# Substitutions in a minibinder against GK21529

The surface that the binder covered on GK21529, a protein from the willistoni subgroup, was largely hydrophobic: a helix, a neighboring stretch of sheet and a long loop.

Target sequence: MSSIECNSNNDSYARIDLCELKPVGRGVKEMSVIVKLFDKPISNASFGLEFRRRGYFTQPIYKYVVDACLFLRNKKRNPLANAFYDFLQLANKSNMNHTCPYNHDLIVDRFRVDKNLKFNLPIEKGDYTVEVFLHTYNVLRGTFNANLEIRN

Starting binder: DELMRMIEKYIDALEREAERLSRSGSAQDQRVARILERQIRRFRRLKRRREDDDGDDDEDRRALQEVYMFALFMQLILA

Predicted structure:
């Protein structure tokens, strides 16, 4: 992960108070994100995920959407979303550790990205983009973008 | 078809990486190994279901692709 970017779709409904990827050691970075939501209490939310390879302007190579409130009520019903939740350590590194309603901002605090955790899979070299879309009440509120590089 | 053969080789690689991480002294490595092991078990179960059915089930194929895409996401995040 080389860079991240967070955007609000409309500052009247959501504000990005922190969107930081900070180097903290050799091959180690920490990611922190704070999103203020102004349509609280939040009882309807979804996260969309899209993978793209840079240089291709067509469809994403992968697209996934999860109902956040339903998922947080019963994580076992959605094994893929639970895998993302576990990998990102959201139970311990975020305040997204309970089901809806939400009467507080969304916080991810110092999630550690460690390149020393080696993981050798056959992936085409190139530049990739991951986009995350947050909707509340079926309206896009904000996006998170990560730029990713696969090298030799 | 060819896609499923590629996914199976990919899952075999994931299984080797999960085993390696499970033997690590690092708590983070062992946590990642457990996550991978759960997804690999899900893949193996879905593959057995697909082989037991006489037809091509698009839902099961999509679920197998999800395991692959999750592993790709993990590798991309750590890259």
């Amino acid at each position: 992960m080389s860079s991240i970017e967070c955007n609000s779709n409309n500052d009247s409904y959501a504000r990005i108070d922190l969107c930081e990827l900070k180097p903290v050691g050799r091959g180690v970075k920490e990611m922190s994100v704070i999103v203020k939501l102004f349509d609280k209490p939040i009882s309807n939310a979804s996260f969309g995920l899209e993978f793209r390879r840079r240089g291709y302007f067509t469809q994403p190579i992968y697209k996934y959407v999860v109902d956040a409130c339903l998922f947080l009520r019963n994580k076992k019903r959605n094994p893929l979303a639970n895998a993302f939740y576990d990998f990102l350590q959201l139970a311990n590194k975020s305040n997204m550790n309970h089901t809806c309603p939400y009467n507080h901002d969304l916080i991810v605090d110092r999630f550690r990205v460690d390149k020393n955790l080696k993981f050798n899979l056959p992936i085409e070299k190139g530049d990739y983009t991951v986009e995350v879309f947050l909707h509340t009440y079926n309206v896009l509120r904000g996006t998170f973008n990560a730029n990713l590089e696969i090298r030799n | 078809d060819e896609l499923m053969r590629m996914i199976e080789k990919y899952i075999d690689a994931l299984e080797r990486e999960a085993e390696r991480l499970s033997r690590s002294g690092s708590a983070q490595d062992q946590r990642v190994a457990r996550i991978l092991e759960r997804q690999i078990r899900r893949f193996r179960r879905l593959k057995r279901r697909r082989e037991d059915d006489d037809g091509d089930d698009d839902e099961d194929r999509r679920a197998l692709q999800e395991v692959y895409m999750f592993a790709l996401f993990m590798q991309l995040i750590l890259a």

The target's helix supplied D86 and F87, its sheet F51 and Y62, and its loop L117 through I123. Our binder had three helices, with the third lying across all these regions.

Every structure and outcome here was predicted by computation, and none was measured. Each design was compared with the template, meaning the best design so far. Substitutions always refer to the binder, and the residues they touched belong to the target.

## R31K and I35V

In helix 2, R31 hydrogen-bonded to the backbone of D86 and touched Q89, while I35 lay against D86 and F87. Here's the takeaway for R31K with I35V: predicted binding deteriorated. No reliable pose emerged. Both side chains became shorter and may have lost their reach.

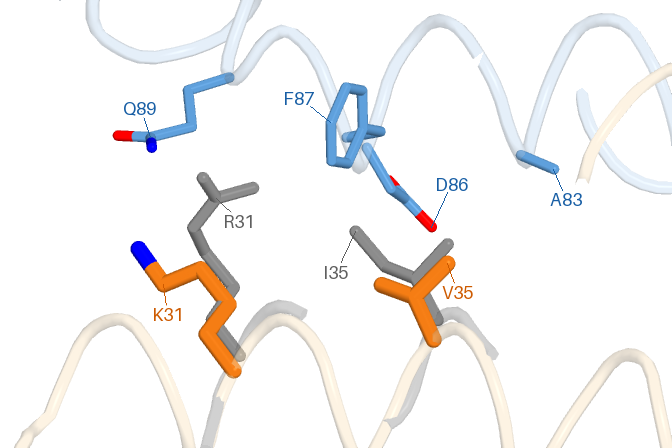
I35V and R31K near target D86, F87 and Q89, with old side chains gray, new ones orange and target residues blue. Dashes in these pictures mark polar contacts in a single prediction; the text goes by what most predictions agree on, which may be fewer bonds.

## Y10K and L36M

Y10, in helix 1, rested on L121 and P122, and L36, in helix 2, on F119. For this variant, the computed strength of binding shrank. Its placement was uncertain, but lysine was plausibly a poor substitute for a ring against nonpolar residues.

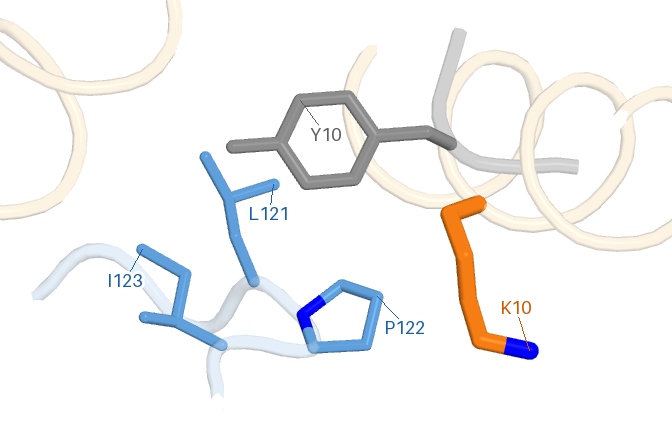
Y10K, laid onto the earlier pose, near target L121, P122 and I123.

## L72I

L72, in helix 3, touched I123. Consider L72I, which tended to leave modelled binding alone. Isoleucine kept that contact and added F51, apparently too modest a change to matter. We kept the template.

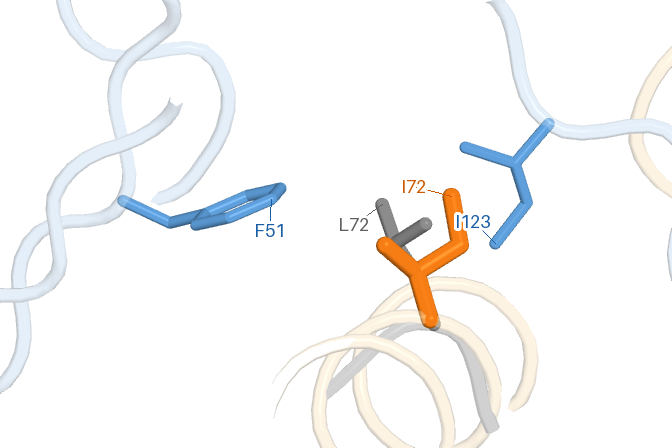
L72I with target F51 and I123.

## I35R and M74G

I35 lay on D86 and F87, and M74, in helix 3, bridged F87 and F119. The takeaway for this pair was weaker predicted binding. The model found no convincing pose. Adding a charge beside F87 could have hurt, as could glycine, which removes packing and destabilizes helices.

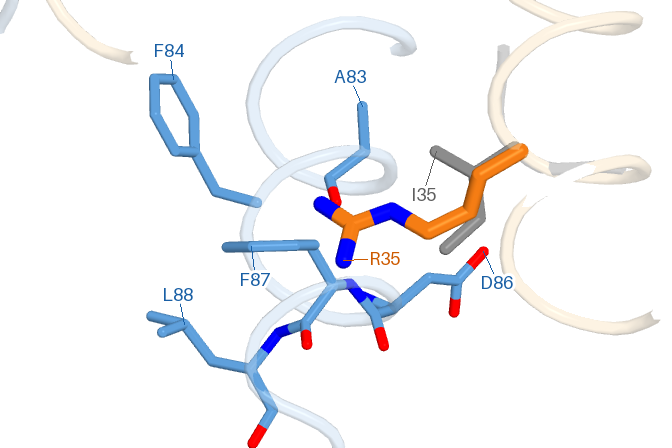
I35R, laid onto the earlier pose, near target D86 and F87.

## R31H and L72F

R31 held the backbone of D86 and touched Q89, while L72 met only I123. For this variant, the expected strength of binding persisted. Histidine preserved the hydrogen bond, and phenylalanine reached F51 as well as I123. Both seemed tolerated, though neither was carried forward.

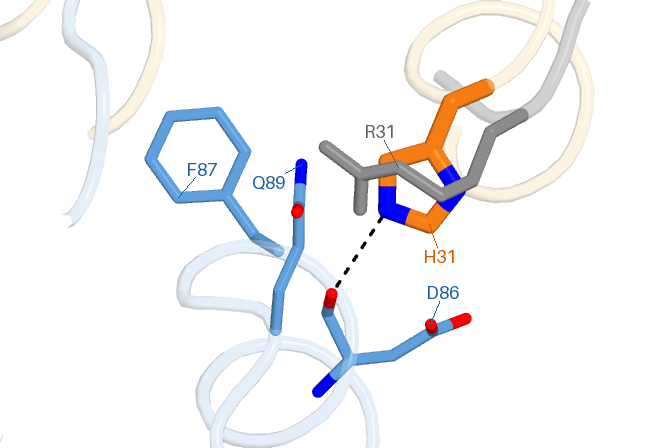
R31H with target D86, F87 and Q89.

## Q39K and L78M

Q39, in helix 2, touched A83, and L78, at the end of helix 3, sat against F87 and L117. Consider this pair, which tended to worsen predicted binding. Without a trustworthy pose, the contacts offered no explanation.

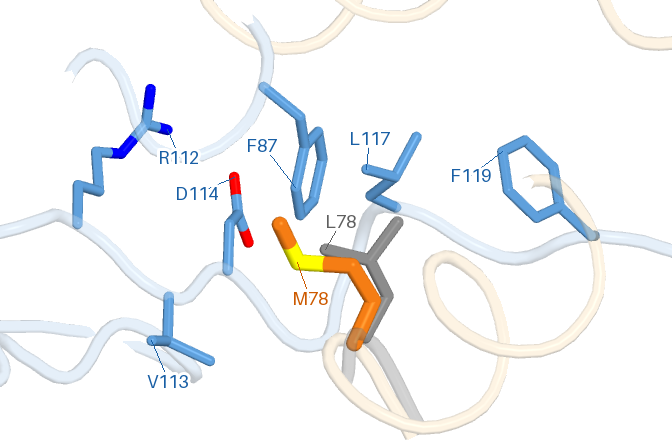
L78M near target F87, L117 and F119.

## V32I and L78M

V32, in helix 2, touched only L117, while L78 met both F87 and L117. Here the takeaway was that modelled binding improved, and this became the template. I32 reached F87 too, and M78 retained leucine's partners. The extra carbon at 32 may have filled a gap, and Q39K now looked the likelier culprit in the previous design.

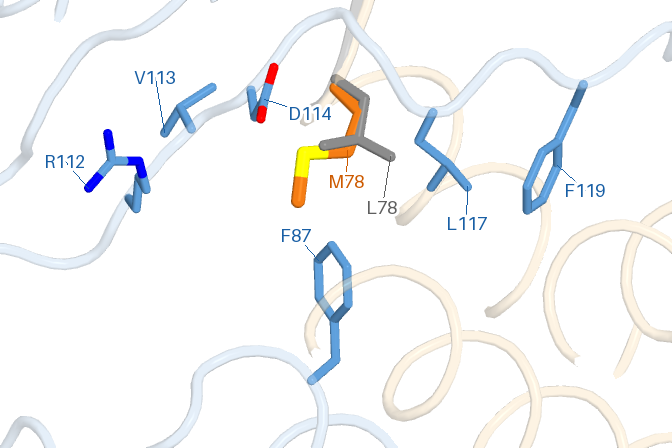
L78M with target F87, L117 and F119 among its neighbors.

## I32K and M78Y

I32 and M78 both contacted F87 and L117. For the variant with I32K and M78Y, the predicted strength of binding fell. K32 touched F87 and F119 and hydrogen-bonded to the L117 backbone, while Y78 spread onto V113, D114 and K118. However, binder Q39 and R42 lost their contacts with the target's helix, so the added bulk may have shifted the binder.

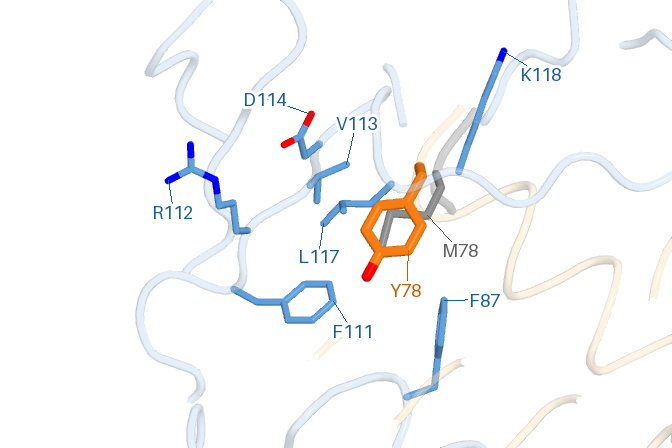
M78Y with target F87, V113, D114, L117 and K118.

## L76A

L76, in helix 3, nestled among I123, Y128, L148 and I150. Consider L76A, which left computed binding about the same. Alanine still touched L148 and I150, and binder I77 gained a backbone hydrogen bond to M1. A large side chain seemed dispensable here, but the template retained leucine.

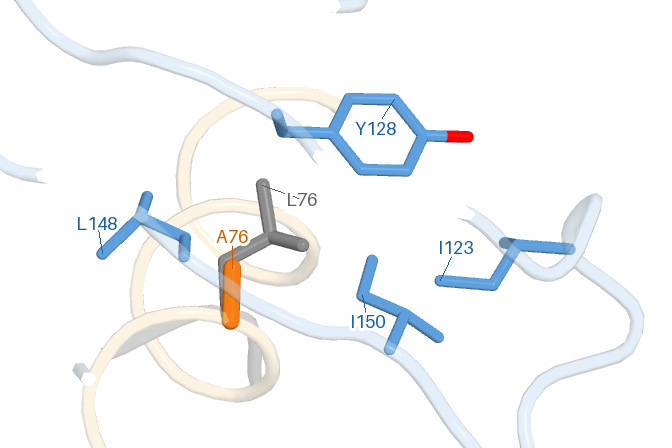
L76A with target I123, Y128, L148 and I150.

## R38F and E66K

R38, in helix 2, formed a salt bridge with D86, and E66, in helix 3, touched L80. The takeaway was that predicted binding deteriorated sharply. No dependable pose remained. Phenylalanine could not replace the charge pairing, and the charge reversal at 66 may have added to the damage.

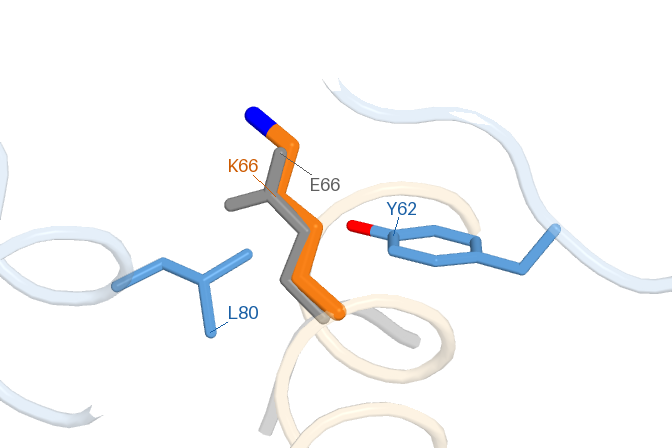
E66K near target Y62 and L80.

## R31K and R38F

R31 hydrogen-bonded to the backbones of D86 and F87, while R38 paired with the charge of D86. For this variant, the expected strength of binding shrank greatly, again without a credible pose. Two large losses sharing R38F cast suspicion on it, although it was never tested alone.

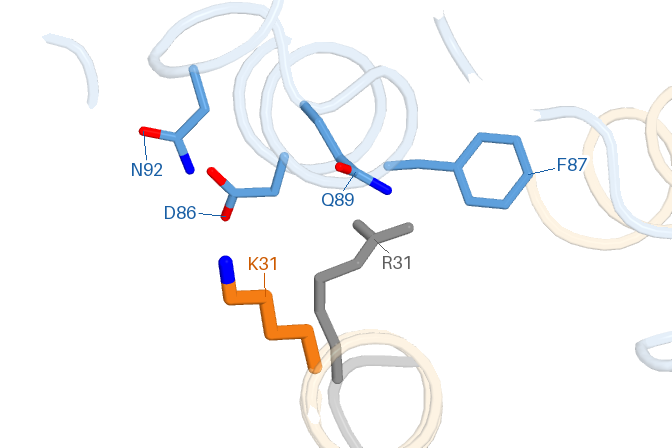
R31K near target D86, F87 and Q89.

## L14E and M74I

L14, in helix 1, lay on F119 and L121, and M74 on F87 and F119. Consider this combination, which lowered modelled affinity. I74 kept both partners and added L117, but E14 made no consistent contact. Trading a hydrophobic contact for a charge was the likelier cost.

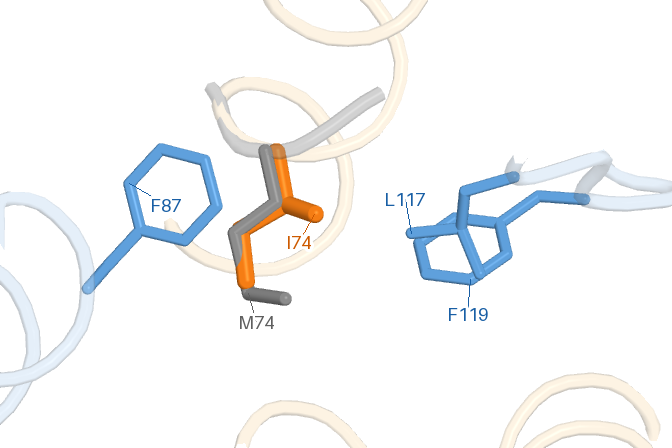
M74I with target F87, L117 and F119.

## L72F and I77V

L72 touched I123, and I77, in helix 3, touched F87 and L148. Here's the takeaway: predicted binding improved, giving us a new template. F72 spanned F51, I61, I123 and Y128, while V77 kept only F87. The ring's wider coverage may have helped, but L72F had brought no gain alongside R31H, so it could not take sole credit.

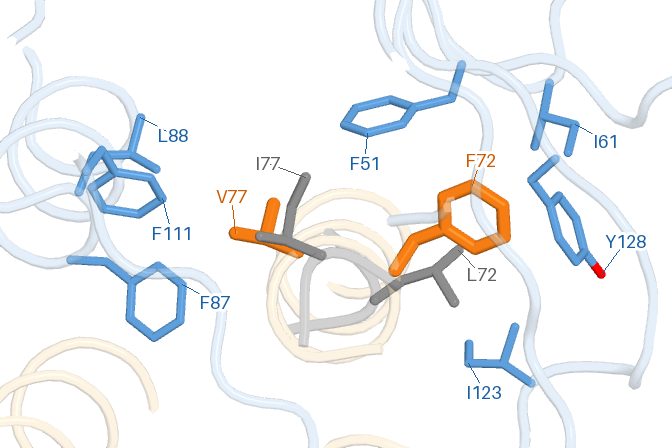
I77V and L72F with target F51, I61, F87, I123 and Y128.

## M78L

M78 now contacted F87, L117 and F119. For the M78L variant, the computed strength of binding dropped. Leucine lost F119, suggesting that methionine's longer reach was useful in this template.

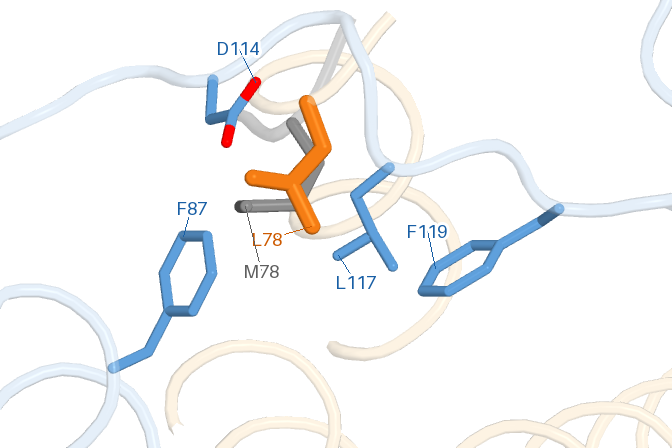
M78L with target F87, L117 and F119.

## M69I and M78L

M69, in helix 3, touched F51, Y62, Y64, L80 and F84, and M78 touched F87, L117 and F119. Consider this pair, which left predicted binding about level and the template unchanged. I69 kept only Y62, while L78 lost F119 but gained a backbone hydrogen bond to N116. The contacts did not readily explain why so much lost packing was tolerated.

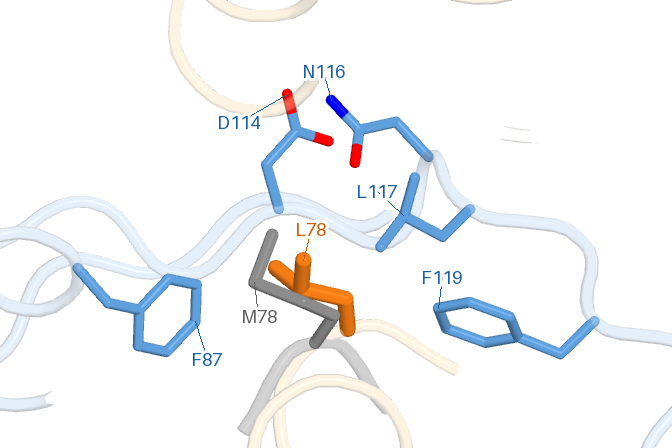
M78L with target F87, N116, L117 and F119.

## R38N and L76I

In this template R38 only grazed N82 and D86, while L76 sat against Y128, L148 and I150. The takeaway here was poorer modelled binding. I76 kept all three partners, and N38 had no lasting contact. Even a loosely placed positive charge near D86 may have mattered, though isoleucine's branching could also have contributed.

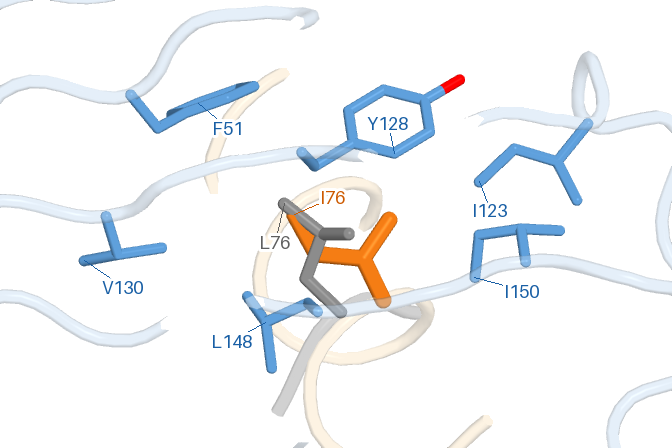
L76I with target Y128, L148 and I150.

## A13W and Q65K

A13, in helix 1, just brushed N120 and L121, as Q65, in helix 3, did Y62. For this variant, the predicted strength of binding declined. K65 settled against Y62, but W13 found no stable partner, and binder F70 lost L80. The added bulk apparently bought little at the interface's edge.

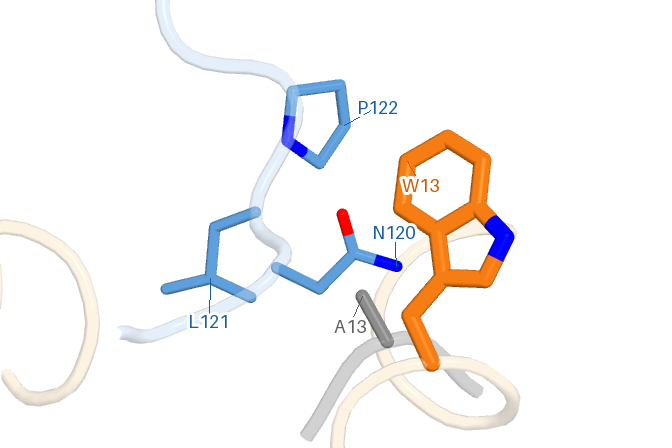
A13W near target N120, L121 and P122.

## M74V and M78L

M74 touched F87 and F119, and M78 touched those two plus L117. Consider this pair, which improved expected binding and became the template. V74 kept F87, and L78 kept F87 and L117. Since M78L alone had been unfavorable, the gain pointed to M74V, at least beside leucine. Compact valine may have fitted better, although the contacts did not show why.

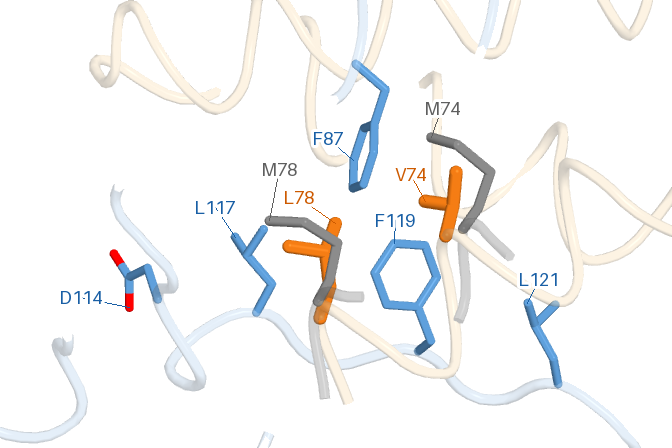
M78L and M74V with target F87, L117 and F119.

## E66D

E66 touched L80. Here's the takeaway for E66D: predicted binding improved, and we kept the substitution. Aspartate retained L80 and both touched and hydrogen-bonded to Y62. The shorter side chain probably placed its carboxylate better for that bond.

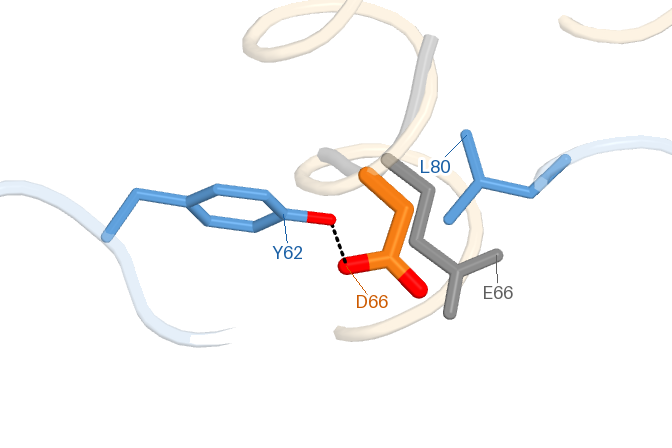
E66D with target Y62 and L80.

## What the target wanted

The best design carried V32I, E66D, L72F, M74V and I77V, with leucine restored at 78. It was predicted to bind far better than the start, with a confidently modelled interface.

Final binder: DELMRMIEKYIDALEREAERLSRSGSAQDQRIARILERQIRRFRRLKRRREDDDGDDDEDRRALQDVYMFAFFVQLVLA

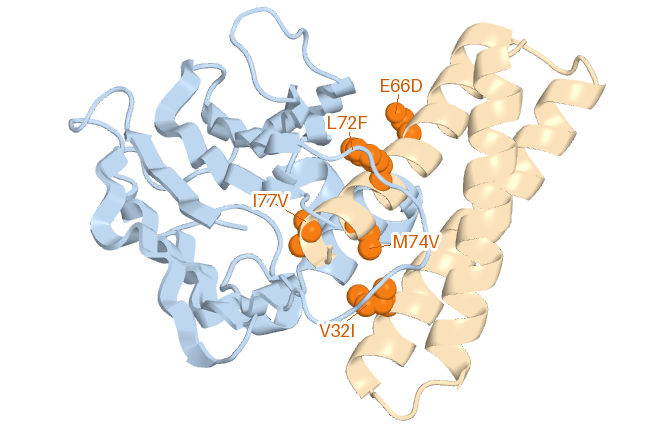
The whole final complex, with the target pale blue, the binder pale orange and side chains differing from the start as orange spheres.

The predictions favored a hydrophobic center around target F87, L117 and F119, covered by binder I32, I35, V74, V77 and L78. Binder F70 and F73, never varied, joined them on F87, while F72 covered target I123 and Y128. Binder Y10 and L14 supplied nonpolar packing against target L121. Positions 69 and 76 tolerated smaller hydrophobic residues in the designs tried.

Around this center, the predictions favored specific polar partners: arginine at binder 38 for target D86, arginine or histidine at 31 for its backbone, and aspartate at 66 for target Y62. They disfavored designs that put charges at binder 10, 14, 32 or 35, removed the arginine at 38, or placed glycine at 74, although all those warnings came from paired substitutions.